Biochemist: A helical glutamate stands out on our target, a bacterial DUF433 domain-containing protein, where the starting nanobody's CDR2 loop is modelled gathering around it.

The target sequence is MSNTPNSEPLSRLRELVTSDPEIMRGTPVFKGTRIPVDLVADMLAQGATAQEILEGYPPLSEEMISLAPLHTLVLPMQRNPNRPDPRPALP

The starting nanobody is QVQLVESGGGLVQPRGSLRLSCAASGFTDRILLTSWYRQAPGKEREMVSTIFSLRGSTNYSDSVKGRFTISRDNAKNTVYLHMNSLKPEDTAVYYCNALLVGSNPWGQGTQVTVSS

Co-folded model of the target and the binder:
Amino acid sequence: MSNTPNSEPLSRLRELVTSDPEIMRGTPVFKGTRIPVDLVADMLAQGATAQEILEGYPPLSEEMISLAPLHTLVLPMQRNPNRPDPRPALP
Amino acid sequence: QVQLVESGGGLVQPRGSLRLSCAASGFTDRILLTSWYRQAPGKEREMVSTIFSLRGSTNYSDSVKGRFTISRDNAKNTVYLHMNSLKPEDTAVYYCNALLVGSNPWGQGTQVTVSS
């Protein structure tokens, strides 16, 4: 577990996620994988357990899976007008 | 729904120890992680420690690392914060927070006061 100056769950999630234009057109994925954060969040929302996801996606860690719902809760497209002005980021 | 109740706060001398409890009730098998936060008067609420439900991984803020330990008793649906080597700057209201898929509930807090 990383010992960072800010180990707050949202900050930790941001450290575990990358957006690279060369990877899935900038779709946020967990670092070291090509697995979208929103895919994991959606599986949890649809009733998958963290254990089932861990078993089905071996590159993921417990931390990645458990934190994924924060990506959905914090950055809803419709309810956050304070987001930085996004380019049409995911054509 | 999940409800969280903190307990175990109190007045303690510097270098003393205290154990806080966060008892969870309701649909507790859906909790993905549980965190302790604290808020001193006039300051922003800050994260103290987190424990993940599936495998028990833990995180600590730098200000408490080496002094505080978070643990979980699954049979009692309770998360503990074991605080050692307490300092006056640890004085705060301590809050428990849980992350579930659709919600992020808070407890009402328990006061910890460290003074000589």

How do they meet?

Structural biologist: Every structure and outcome here is a computed prediction about the interface, not a measurement. Numbering runs sequentially along each chain, not by an antibody scheme. That glutamate is target Glu62, contacted by binder Phe52, Leu54, Arg55 and Ser57. The binder's Leu32 and Leu33 in CDR1, and Leu99 and Val101 in CDR3, cover a largely nonpolar helical surface, while its framework meets target Ser7 and Glu8.

Biochemist: With that as the baseline, would S53L/R55G likely compromise the binder's hold?

Structural biologist: Yes, the predicted hold is weaker, so the baseline stays. Binder Arg55 lies against target Leu54 and Glu62, with a backbone hydrogen bond to the latter, whereas Gly55 only grazes Glu62. Binder Ser53 also grazes it, but Leu53 finds no steady partner. The pose shifts, binder Leu54 loses its backbone hydrogen bond to Glu62, and binder Met47 picks up target Asn6.

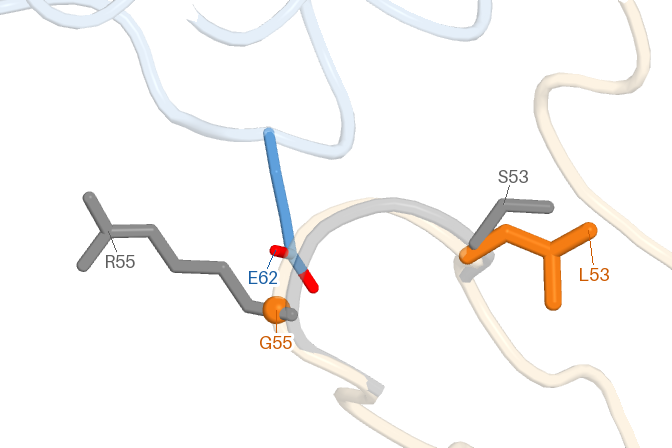
S53L/R55G near target Glu62, with the old binder laid onto the new pose, old side chains in gray, new ones in orange and target residues in blue. These views use one predicted model apiece and draw its polar contacts as dashes; the description keeps to bonds found in a majority of the models.

Biochemist: Weaker or stronger: the binder with R55G/G102D?

Structural biologist: Stronger in the prediction, and it becomes the baseline. Gly55 again gives up the arginine's contacts, while Asp102 brushes target Leu73, where Gly102 has no steady contact. Binder Leu33 comes away from target Leu67, and target Glu62 loses its packing with Phe52 and its backbone hydrogen bond with binder Leu54. These changes are mostly losses and don't explain the gain.

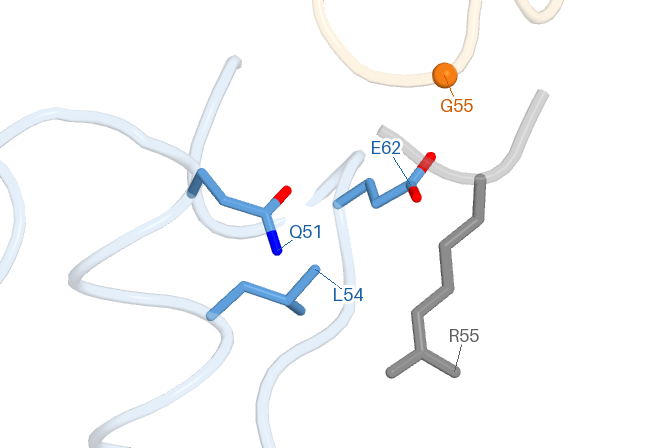
R55G with target Gln51, Leu54 and Glu62.

Biochemist: Might the N59T/D102V variant be expected to bind more poorly?

Structural biologist: No, similar binding is expected, and the baseline is unchanged. Threonine at binder position 59 rests on target Ser7 as asparagine does, and valine at 102 skims target Leu73 as aspartate does. Binder Leu54 loses touch with target Gln51, at no evident net cost.

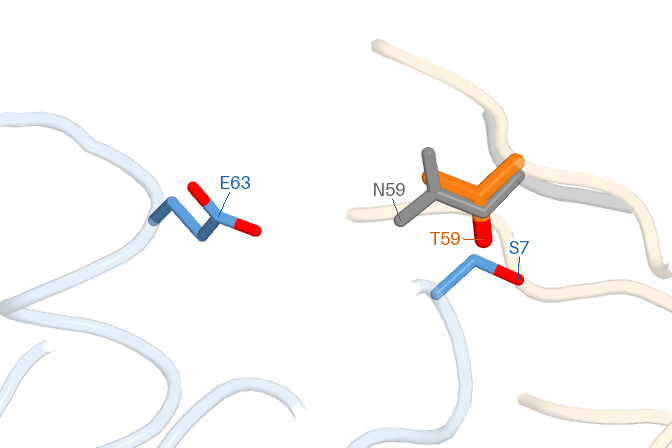
N59T with target Ser7 and Glu63.

Biochemist: Is the L99E variant likely to gain or lose affinity?

Structural biologist: It is predicted to lose a great deal, and is dropped. Binder Leu99 sits against target Leu70, and with glutamate there the binder has no reliable placement. The likely reason is that a charged carboxylate is costly to strip of water and press against a hydrocarbon side chain.

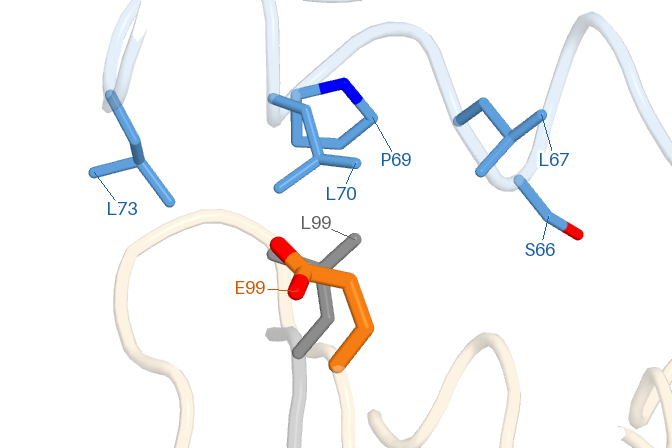
L99E with target Ser66, Leu67, Pro69, Leu70 and Leu73.

Biochemist: Does L99W/D102Y make the binder stickier?

Structural biologist: No, it is modelled as far less sticky, so neither substitution is kept. Trp99 reaches beyond target Leu70 to Leu73 and Val74, and Tyr102 settles on target Ala45 instead of skimming Leu73. The pose shifts, with binder Ser57 gaining a hydrogen bond to target Glu62 and Asn59 leaving target Ser7. The added contacts don't account for the loss, though the bulky rings may push the binder out of a better fit.

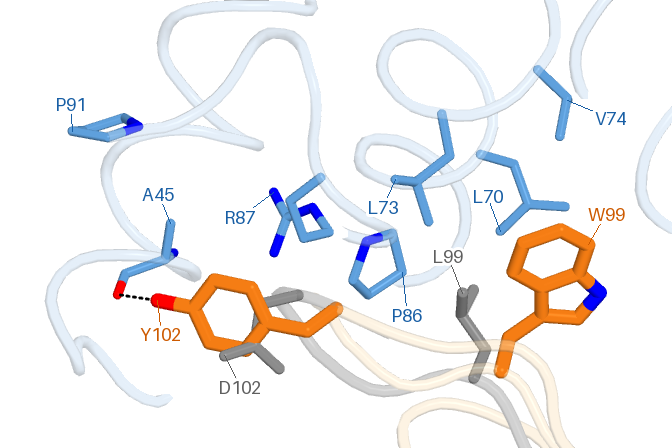
L99W/D102Y with target Ala45, Leu70, Leu73, Val74, Pro86, Arg87 and Pro91.

Biochemist: Would L32S/G55R be likely to loosen the hold?

Structural biologist: Yes, severely in the prediction, and the baseline stands. Binder Leu32 covers target Ser66 and Pro69, and Gly55 grazes Glu62, but the variant yields no trustworthy pose. Since the starting design accommodates Arg55, I suspect the small, polar serine, which would leave the proline's nonpolar ring poorly covered.

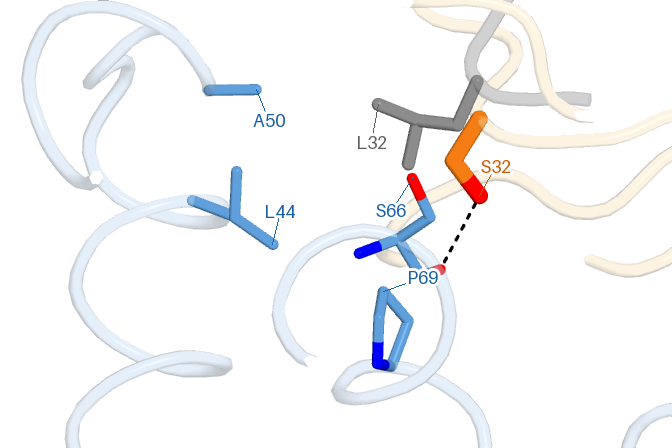
L32S with target Leu44, Ala50, Ser66 and Pro69.

Biochemist: Is the binder weaker or stronger with F52Y?

Structural biologist: Stronger, as computed, so Tyr52 joins the baseline. Both rings lie against target Glu63, Ser66 and Leu67. Tyrosine keeps the aromatic surface and adds a hydroxyl, which may suit this partly polar patch, but no new hydrogen bond appears to confirm that explanation.

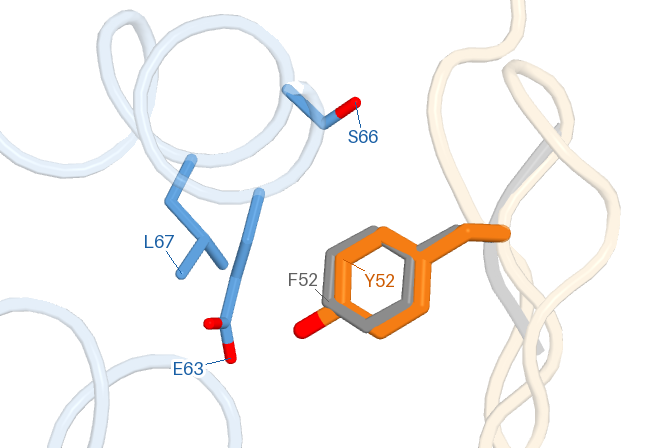
F52Y with target Glu63, Ser66 and Leu67.

Biochemist: Should we expect poorer binding from R30K/L99F?

Structural biologist: Yes, much poorer binding is expected, and the pair is set aside. In the baseline, binder Arg30 hydrogen-bonds to the backbone of target Leu44 and Ala48 and rests on Gly47, while Leu99 meets target Leu70. The variant cannot be placed with confidence. Lysine may fail to reproduce arginine's spread of hydrogen bonds, or phenylalanine may fit badly in leucine's place.

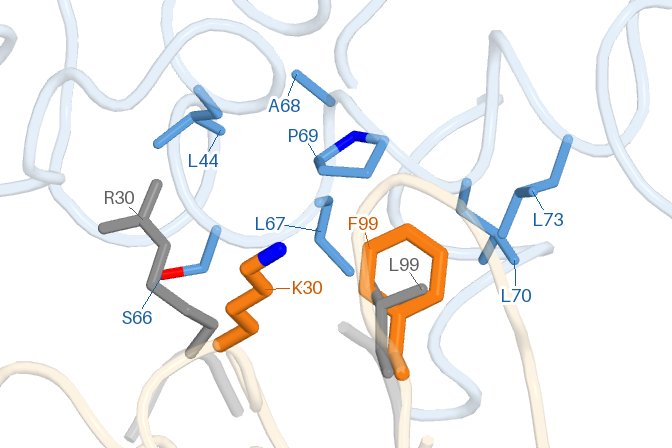
R30K/L99F laid onto the earlier design's pose, with target Leu44, Ser66 through Leu70, and Leu73.

Biochemist: Does V101W/S103M reduce how well the binder holds on?

Structural biologist: No, the predicted hold is about the same, and we keep the baseline. Trp101 contacts target Leu44 and Ala45 just as valine does, and Met103, like serine, hardly reaches target Leu73. The extra bulk finds no new partners.

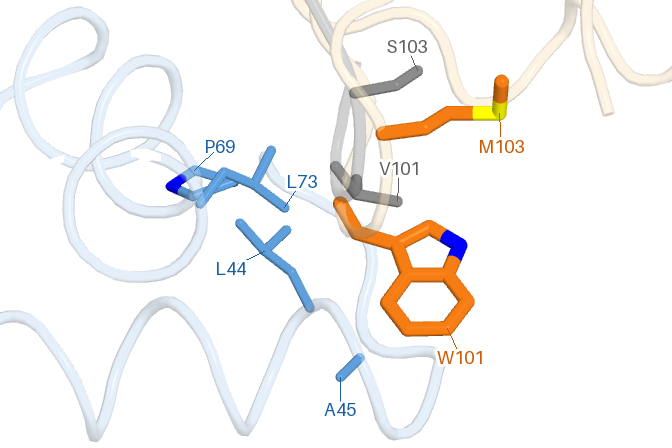
V101W/S103M with target Leu44, Ala45, Pro69 and Leu73.

Biochemist: Assess whether L32V/L99E is likely to gain or lose affinity.

Structural biologist: A large loss is predicted, so it goes no further. The baseline has binder Leu32 on target Ser66 and Pro69, and Leu99 on target Leu70, while the variant has no dependable pose. L99E does comparable damage alone, so this says little about valine at 32.

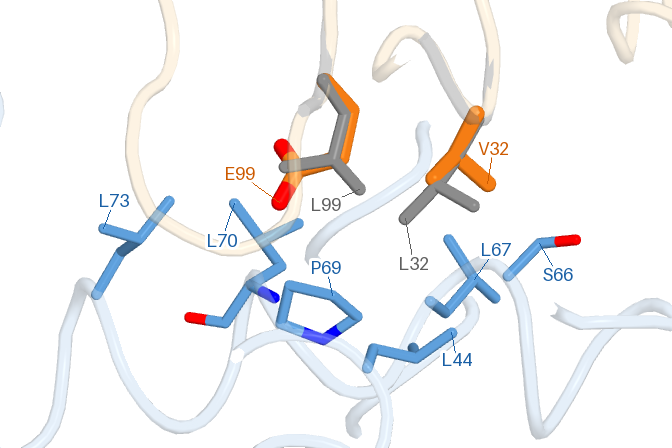
L32V/L99E laid onto the earlier design's pose, with target Leu44, Ser66, Leu67, Pro69, Leu70 and Leu73.

Biochemist: Is the binder any stickier with S35T/Y52M?

Structural biologist: No, far less sticky by prediction, and the baseline remains. Binder Ser35 only brushes target Pro9, whereas Tyr52 spans target Glu63, Ser66 and Leu67. No convincing arrangement emerges for the variant. Flexible methionine may be a poor replacement for a flat ring, although the threonine could contribute too.

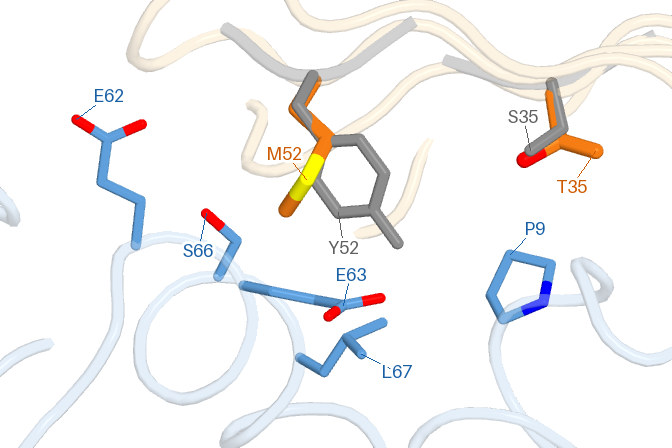
S35T/Y52M laid onto the earlier design's pose, with target Pro9, Glu62, Glu63, Ser66 and Leu67.

Biochemist: Would R30P/L54W likely compromise the hold?

Structural biologist: Yes, the computed hold is much weaker, and neither is carried forward. Binder Arg30 bonds to the target backbone and binder Leu54 fits against target Ala50 and Glu62, but the variant's placement is uncertain. Proline cannot donate those hydrogen bonds and constrains the loop, while tryptophan may crowd its site. Either could be responsible.

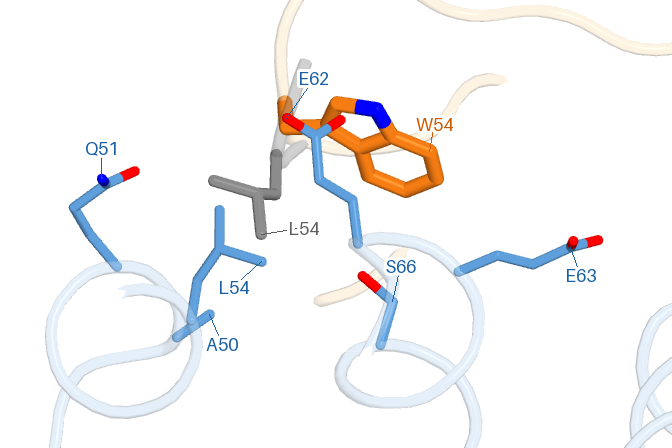
L54W laid onto the earlier design's pose, with target Ala50, Gln51, Leu54, Glu62, Glu63 and Ser66.

Biochemist: Weaker or stronger with G55R/V101A?

Structural biologist: Stronger, the prediction says, and this is the new baseline. Where glycine grazes target Glu62, Arg55 presses against it and makes a backbone hydrogen bond, also bringing positive charge near the acid. Ala101 keeps valine's contacts with target Leu44 and Ala45. Binder Leu33 regains target Leu67, and Ser57 its hydrogen bond to Glu62. Crediting arginine is tempting, but an earlier gain accompanies its removal, and neither substitution appears alone.

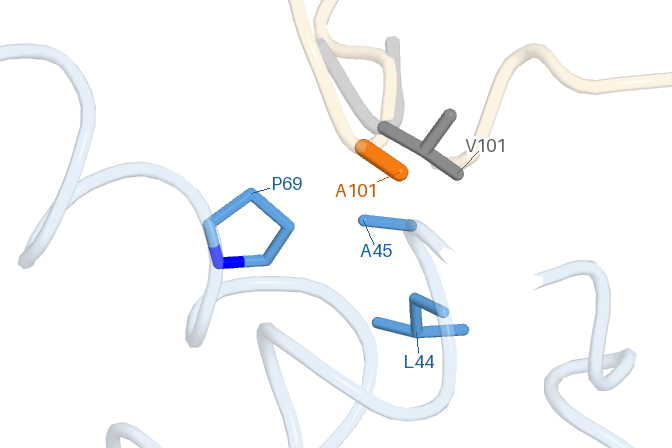
V101A with target Leu44, Ala45 and Pro69.

Biochemist: Might R30W/L54I bind more poorly?

Structural biologist: Yes, poorer binding is expected, so the baseline holds. Binder Arg30, now resting on target Gly47 and hydrogen-bonding to its backbone, gives way to a tryptophan lying on target Thr49. Isoleucine at binder position 54 keeps target Ala50 and Glu62 but misses Gln51, and Ala101 loses target Ala45. Both the missing hydrogen bond and the altered branching may matter.

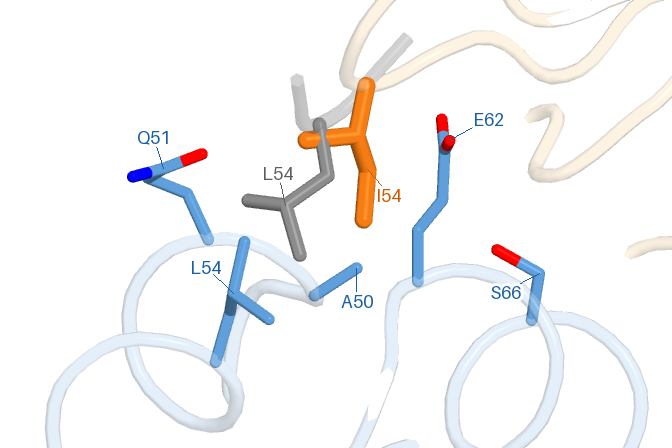
Binder L54I with target Ala50, Gln51, Leu54, Glu62 and Ser66.

Biochemist: Does Y52G/N59H reduce the binder's grip?

Structural biologist: Yes, the modelled grip is greatly reduced, and the variant is discarded. Tyr52 lies across target Glu62, Glu63, Ser66 and Leu67, whereas glycine makes no lasting contact. His59 merely skims target Ser7 and Glu63, where asparagine rests on Ser7. Binder Tyr37 also loses its packing against target Glu8, and Ala101 against target Ala45. Removing the ring probably leaves a gap, though its effect isn't isolated.

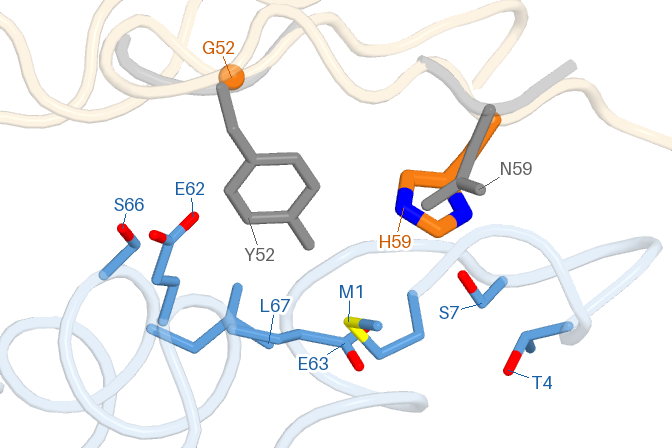
Y52G/N59H with target Met1, Thr4, Ser7, Glu62, Glu63, Ser66 and Leu67.

Biochemist: Is N104S likely to gain or lose affinity?

Structural biologist: Likely neither. Predicted affinity holds, and the baseline keeps Asn104. The asparagine lightly touches target Leu70 and Leu73, and serine only Leu73, suggesting a position at the rim of the interface.

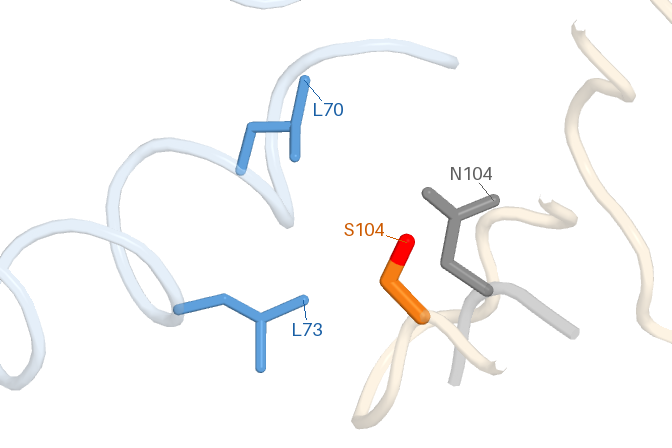
N104S with target Leu70 and Leu73.

Biochemist: Which design comes out best overall?

Structural biologist: The one carrying F52Y/V101A/G102D, with Arg55 restored. It is predicted to bind far better than the start, and its interface is modelled with confidence.

Its sequence is QVQLVESGGGLVQPRGSLRLSCAASGFTDRILLTSWYRQAPGKEREMVSTIYSLRGSTNYSDSVKGRFTISRDNAKNTVYLHMNSLKPEDTAVYYCNALLADSNPWGQGTQVTVSS

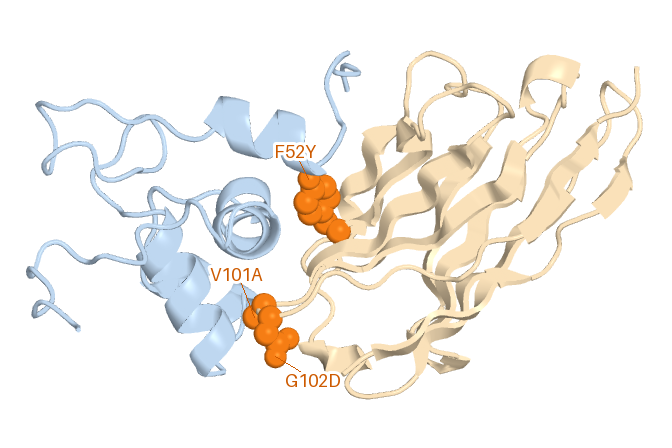
The whole final complex, with the target in pale blue, the binder in pale orange and the F52Y/V101A/G102D side chains as orange spheres.

Biochemist: So what does this target want from a binder?

Structural biologist: The predictions favor an aromatic ring at binder position 52, tyrosine over phenylalanine, across target Glu62, Glu63, Ser66 and Leu67, and leucine at 99 against target Leu70. Single substitutions support those choices. Paired ones suggest keeping binder Leu32 over target Ser66 and Pro69, Arg30 bonded to the target backbone around Gly47, and binder Leu54 against target Ala50, Gln51 and Glu62.

The favored design also holds target Glu62 with Arg55 and Ser57, target Leu67 with Leu33, and the target's Ser7 and Glu8 with Tyr37, Met47, Asn59 and Tyr60. Alanine at 101 appears sufficient for target Leu44 and Ala45, and binder positions 101, 103 and 104 seem tolerant of change.

The predictions argue most directly against glutamate at 99. With less certainty about individual blame, they also disfavor aromatic bulk at 99, losing the ring at 52, serine at 32, and replacing the binder's Arg30 or Leu54.